# Side-chain swaps in a minibinder for a GIY-YIG protein

The target was a bacterial GIY-YIG domain-containing protein.

Target sequence: MYYVYILKSKKDNKLYTGSTNDLRRRFKEHNTGKVTSTKYRVPFELIYYEAYKAEKDARDREHNLKLRANALSQLKRRIKISLNN

Starting binder sequence: QPVRAMLREAAENPRIAIVGIPDPRHGGFYAALADDLRALARRAARRGRVPDEELRREVLRISERHAREFQ

This is the structural model for those sequences.
């Protein structure tokens, strides 16, 4: 399985979007400061994920969420209760 | 509602296999097979209006079944 995930920083309340083939390992790496791009934003909360059988589908989804504002905005609207809690 | 978000994501992207989202009311994280969510959405649509609490109970059942199969 290939995962696309969204983290929320408890420090700055902003989101991070990523993809991985091992969600448990990657989430732990973020929260132990092992990821350069997020090490100053720890700790993180996992607030959403999707899994795909095909790696390409996960990479395409991650790309769209990072670069297409309407894709991320739609997802944020749908999960806003989780973001506000 | 978190459960309606799960249904919408599964319905709008047929390549999704699993959807995971937190549910603060149950103190946990729901993870369910997208095909099961799609089947639930089709049943709910045939019934017309289904209350949020009934949908939540159905998604909880799906999530518990998924957890037993992938432990």
């Amino acid at each position: 399985m290939y995962y696309v995930y969204i983290l929320k920083s408890k420090k700055d309340n902003k989101l991070y979007t990523g993809s991985t083939n091992d969600l448990r390992r990657r989430f732990k790496e973020h929260n132990t400061g092992k990821v350069t791009s997020t090490k100053y934003r720890v700790p993180f909360e996992l607030i959403y994920y999707e899994a795909y059988k095909a790696e390409k589908d996960a990479r395409d989804r991650e790309h769209n969420l990072k670069l297409r504002a309407n894709a991320l905005s739609q997802l944020k609207r749908r999960i806003k209760i989780s973001l506000n809690n | 509602q978190p459960v309606r978000a799960m249904l919408r994501e599964a319905a709008e992207n047929p390549r999704i296999a699993i959807v995971g989202i937190p549910d603060p009311r149950h103190g946990g994280f729901y993870a369910a097979l997208a095909d099961d969510l799609r089947a639930l959405a089709r049943r709910a649509a045939r019934r017309g209006r289904v209350p949020d609490e009934e949908l939540r109970r159905e998604v909880l059942r799906i999530s518990e079944r998924h957890a037993r199969e992938f432990q």

Every structure and every effect on binding described here was computed by a prediction model, and none was measured.

## The first helix and the loop beyond it

Trial 1 combined E9W in the binder's first helix with R15M in the following loop, and was predicted to reduce affinity. E9 had formed salt bridges with target R61 and R78, and R15 with target D57. Losing those charges may have mattered, but the variant could not be placed reliably, leaving its contacts unknown.

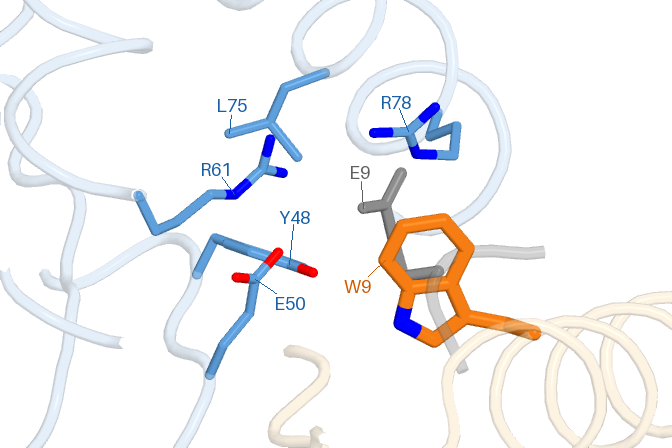
E9W near target Y48, E50, R61 and R78, with the old side chain gray, the new one orange and target residues blue. Each close-up shows one of several predicted models, with close polar atoms joined by dashes; some don't hold up in repeat predictions, and the text doesn't count them.

In trial 2, with R15K in the loop and A17F in the first strand, predicted recognition of the target was intact. Lysine preserved the salt bridge to target D57, while phenylalanine kept the backbone hydrogen bond to target A51 and reached target K53. That brought no clear gain, so the starting design remained the baseline.

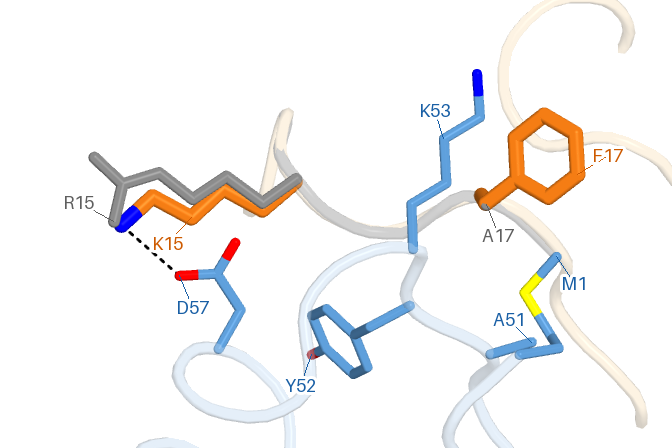
A17F and R15K beside target M1, A51, Y52, K53 and D57.

With I16F in the loop and A31V in the second strand, the trial 3 binder was expected to bind less tightly. I16 had rested against target E50 and Y52, while A31 only grazed target Y49. Either larger side chain might have crowded the interface, though there was no dependable structure to show it.

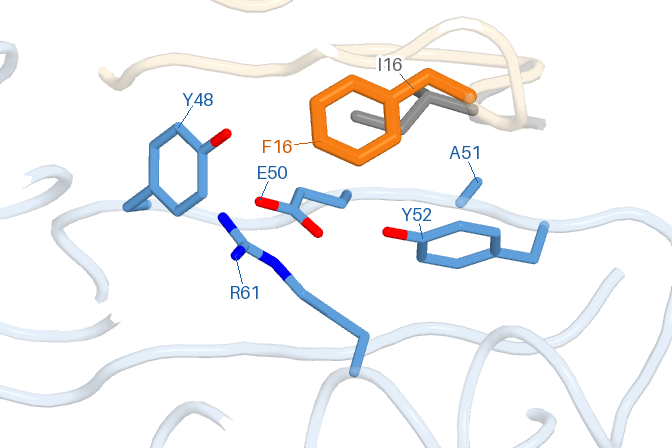
I16F among target Y48, E50, A51, Y52 and R61.

Trial 4 paired P2L, at the start of the first helix, with R15N, and the prediction classed it as affinity-reducing. P2 had leaned on target I81, and neutral asparagine could not reproduce the salt bridge from R15 to target D57. The binding geometry became uncertain, and neither swap could be singled out.

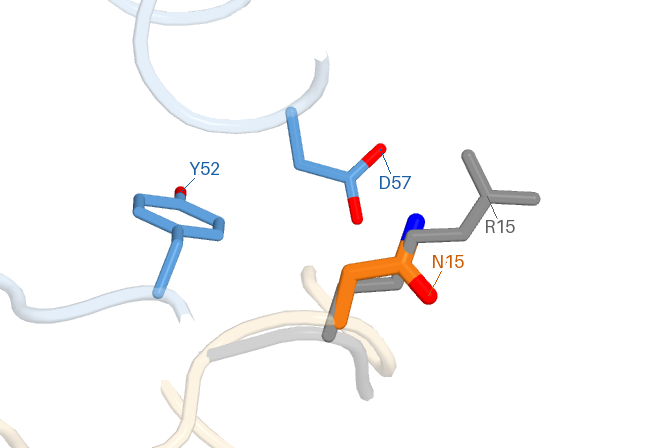
R15N opposite target Y52 and D57.

In trial 5, carrying E12D in the first helix and I62L in the third, modelled recognition was better. The shorter aspartate retained the salt bridge to target R78, and binder position 62 had no persistent target contact before or after. The contacts did not explain the gain. Both swaps entered the baseline.

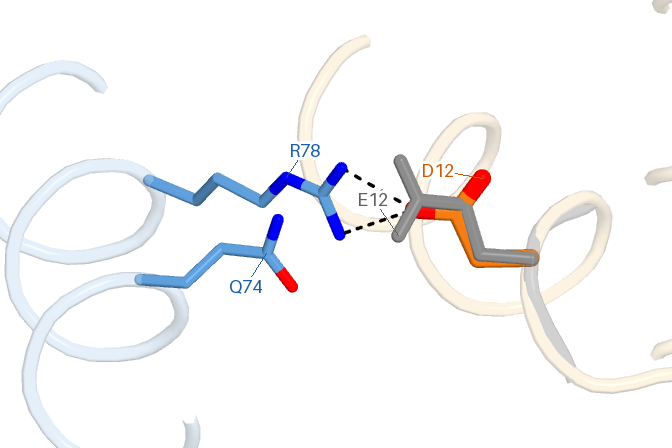
E12D beside target Q74 and R78.

With E9Q alone, the trial 6 binder was predicted to bind more tightly. Glutamate had paired with target R61 and R78 but sat close to the negative charge of target E50. Glutamine instead hydrogen-bonded to target Y48, E50 and R78. An amide both donates and accepts hydrogen bonds, which probably suited this patch of mixed charge. Q9 was carried forward, although binder N13 lost its hydrogen bond to target Y52 and binder V19 loosened from target Y48.

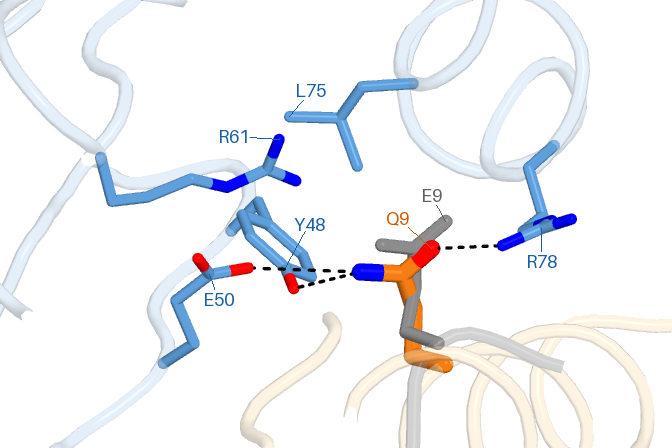
E9Q among target Y48, E50, R61, L75 and R78.

Trial 7, Q9T, was computed to be strongly affinity-reducing. No convincing complex emerged. Threonine is also neutral and polar, but it is short and branches next to the backbone, so it probably could not span glutamine's partners and may have suited the helix less well.

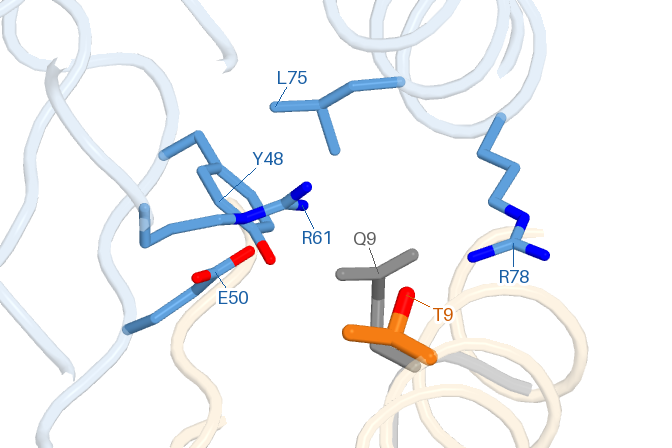
Q9T facing target Y48, E50 and R78.

## The loop, the first strand and the adjoining helix

In trial 8, with R15E in the loop and V19I in the first strand, predicted recognition was essentially unchanged. E15 still lay against target Y52, and I19, like valine, only brushed target Y48 and Y49. The salt bridge to target D57 disappeared, as did the hydrogen bond from binder Q9 to target E50, suggesting that neither was indispensable. The baseline stayed.

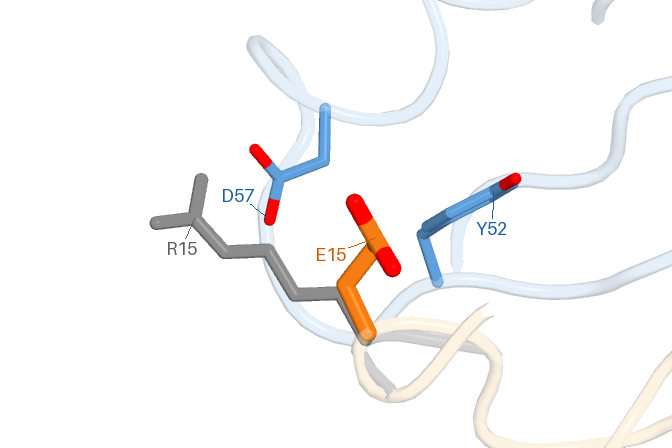
R15E beside target Y52 and D57.

With I16F and the first-strand swap G20L, the trial 9 binder was expected to bind far less tightly. I16 had contacted target E50 and Y52, and G20 had paired its backbone with target Y49. The variant had no trustworthy placement. Phenylalanine at 16 was again a suspect, but leucine could have contributed.

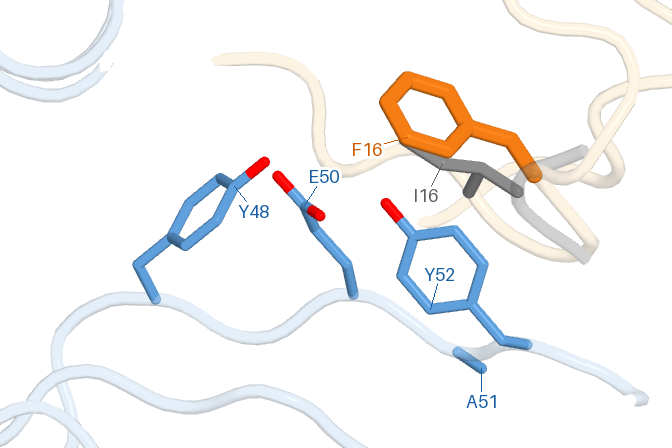
I16F against target Y48, E50, A51 and Y52.

Trial 10 joined Q9T to A17D and was classed as sharply reducing predicted affinity. A17 had touched target M1 and K53 while bonding to the backbone of target A51, and the new contacts could not be resolved. Since Q9T alone had caused a large drop, this said little about aspartate.

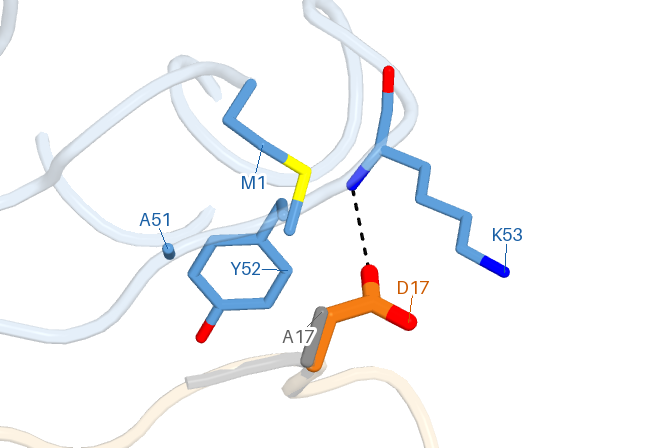
A17D near target M1, A51, Y52 and K53.

In trial 11, combining Q9R with I21V in the first strand, modelled recognition was far poorer. Arginine formed a salt bridge with target E50, but gave up glutamine's hydrogen bonds and approached the like charge of target R61. Binder A5 and R8 lost contact with target R78, perhaps because the helix shifted. Valine met target Y48 where isoleucine had met target I79, so either swap could have been responsible.

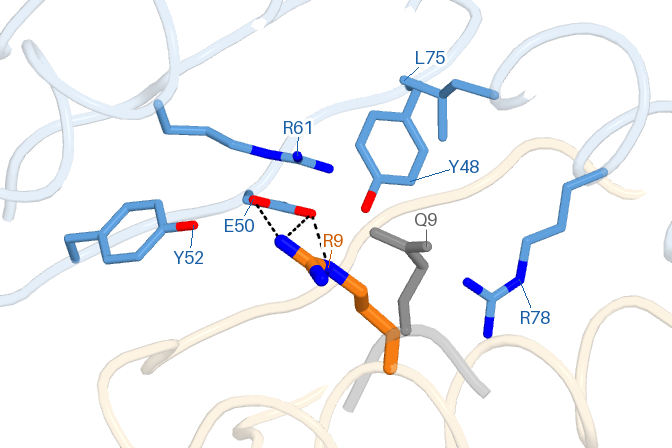
Q9R among target Y48, E50, R61 and R78.

## Along the paired strands

With P22Y in the first strand and H66F in the third helix, the trial 12 binder was predicted to bind far more tightly. Proline had rested on target I47 and S82. Tyrosine kept the I47 contact, reached target N85 and made backbone hydrogen bonds to target I47 and S82. Nearby, binder I21 and P24 settled against target S82, and binder I18 against target Y49.

Proline lacks a backbone NH, so replacing it plausibly extended the pairing between binder and target strands. F66 only skimmed target Y49, where histidine had made no lasting contact, but its contribution was not isolated. Both swaps joined the baseline.

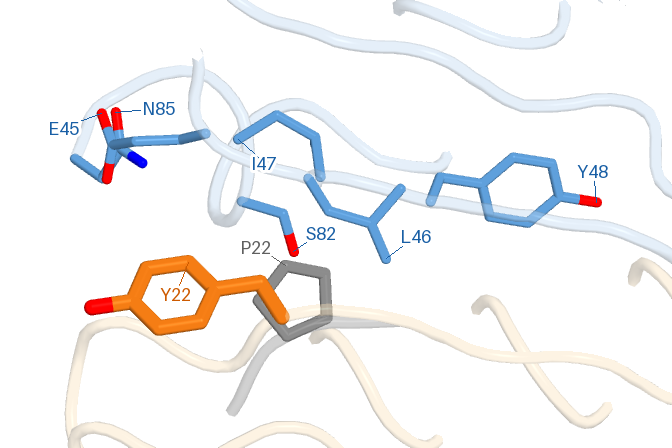
P22Y alongside target I47, S82 and N85.

Trial 13, I18W in the first strand, was computed to be affinity-neutral. Tryptophan kept the contacts with target M1 and A51, including the backbone hydrogen bond to the latter, but no longer lay against target Y49. The site seemed to accept bulk without rewarding it, and I18 stayed.

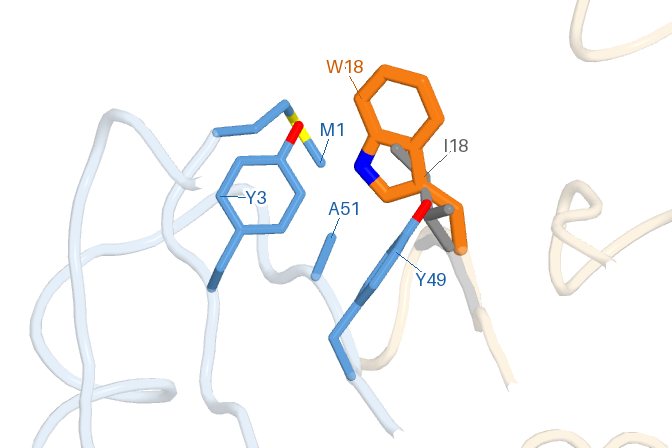
I18W near target M1, Y3, Y49 and A51.

In trial 14, with R15E and with P24A in the loop after the first strand, predicted recognition was poorer. Proline had lain against target I81, S82 and N85, whereas alanine scarcely reached S82. E15 again forfeited the salt bridge to target D57. Because R15E had been tolerated in trial 8, the lost proline packing was the likelier cause.

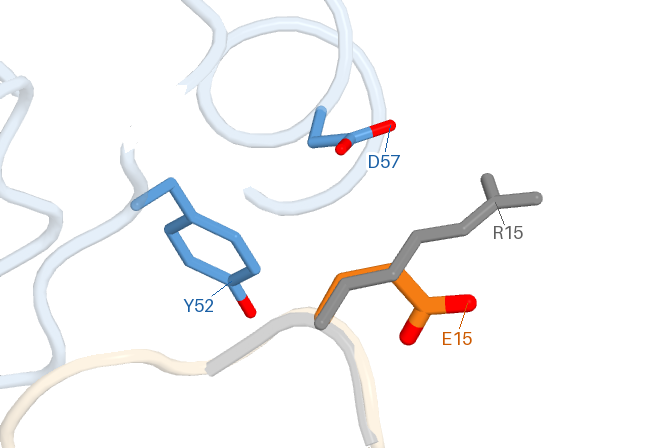
R15E facing target Y52 and D57.

With I18K, the trial 15 binder was expected to bind about as tightly as the baseline. Lysine maintained the backbone bond to target A51, lay along target M1 and Y49, and hydrogen-bonded to that tyrosine, as did binder E69. As with tryptophan, backbone pairing seemed to matter more than side-chain identity. The swap was not retained.

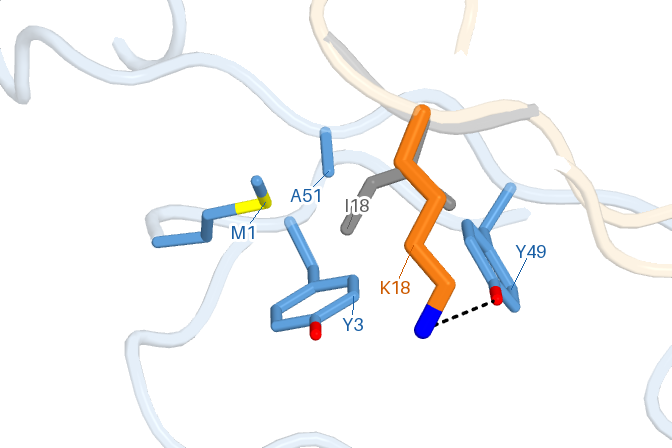
I18K near target M1, Y3, Y49 and A51.

Trial 16 combined R8Q in the first helix with G20W, and was predicted to be affinity-neutral. Q8 touched target R78 as arginine had. Tryptophan kept the backbone bond to target Y49 and spread across target L46 through Y49, while binder F29 lost its hold on target L46 and Y49. One aromatic group apparently replaced another, and the baseline stood.

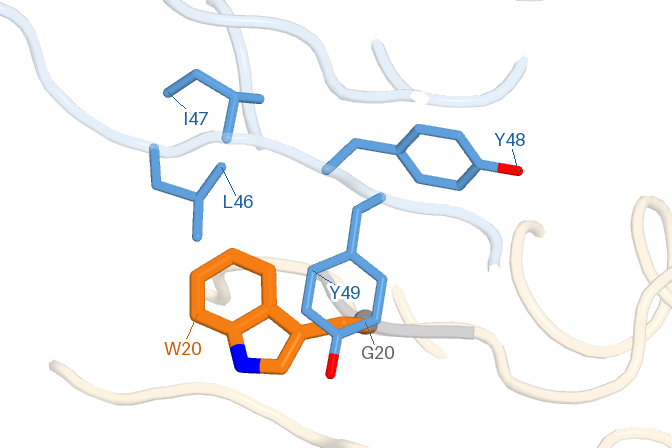
G20W over target L46, I47, Y48 and Y49.

## The loop facing target Y52

In trial 17, with I16Q in the loop and A31I in the second strand, modelled recognition was far poorer. Glutamine still contacted target E50 and Y52, and I31 pressed more closely on target Y49 than alanine had. These contacts did not account for the loss, which could not be assigned to either swap.

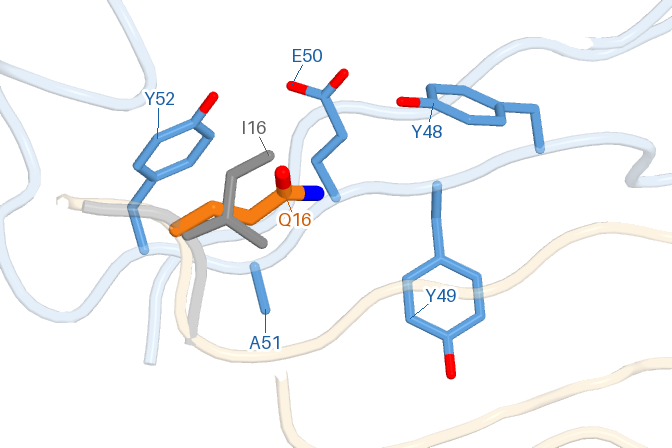
I16Q beside target Y48, Y49, E50 and Y52.

With R15P and I16F, the trial 18 binder was expected to bind much less tightly. Both residues still touched target Y52, but the salt bridge to target D57 and the hydrogen bond from binder Q9 to target E50 were gone. Trial 8 had tolerated those same losses, so loop strain from proline or crowding by phenylalanine seemed more plausible.

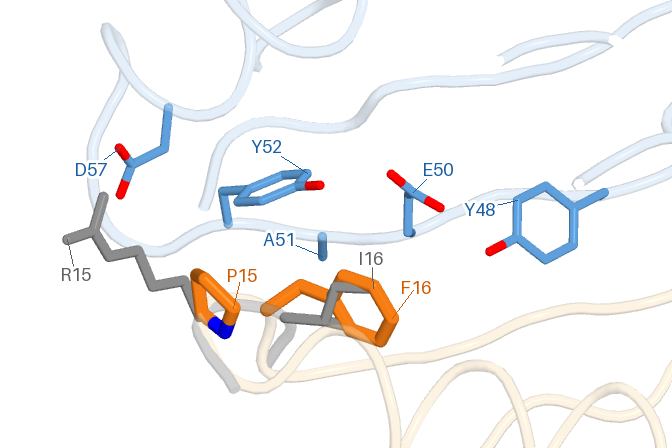
R15P and I16F near target E50, Y52 and D57.

Trial 19, I16T, was computed to leave affinity about the same. Threonine preserved the packing against target E50 and Y52 and added a hydrogen bond to that tyrosine. It branches like isoleucine, which may explain why it fitted, but the baseline kept I16.

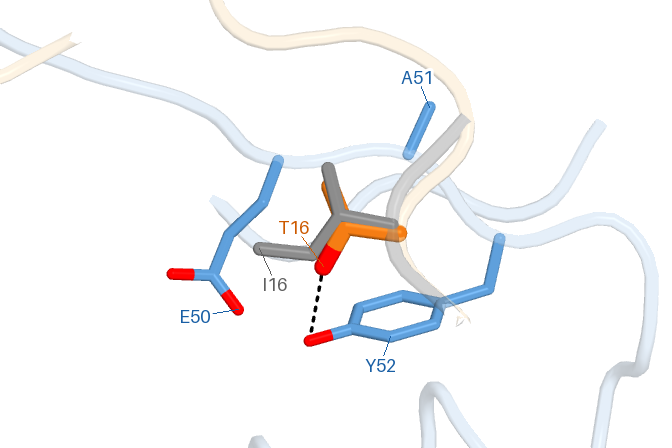
I16T beside target E50, A51 and Y52.

## The whole interface

The best design came from trial 12 and carried E9Q, E12D, P22Y, I62L and H66F. Its interface was modelled with confidence, and its predicted binding was far better than the starting design's.

Final binder sequence: QPVRAMLRQAADNPRIAIVGIYDPRHGGFYAALADDLRALARRAARRGRVPDEELRREVLRLSERFAREFQ

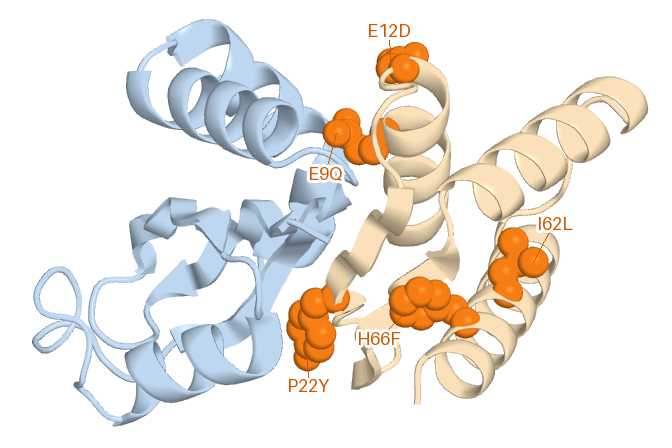
The final complex, with the target pale blue, the binder pale orange and side chains that differ from the start as orange spheres.

The predictions favored a binder strand whose positions 17, 18, 20 and 22 paired through the backbone with target A51, Y49 and I47. Position 22 appeared to want a free backbone NH, although tyrosine arrived together with F66. Positions 17, 18 and 20 accepted some larger side chains without benefit. Binder I21 and P24 supplied nonpolar packing around target I79 to N85, and P24 seemed worth keeping.

On the binder's first helix, the clearest preference was for glutamine at 9, a neutral amide long enough to reach target Y48, E50 and R78. An acid at 12 paired with that same arginine. In the loop, position 16 accepted the branched isoleucine or threonine, while the salt bridge from 15 appeared optional.

The predictions argued directly against threonine at 9. From paired swaps only, they also cautioned against tryptophan or arginine at 9, proline at 15, phenylalanine or glutamine at 16, and alanine at 24.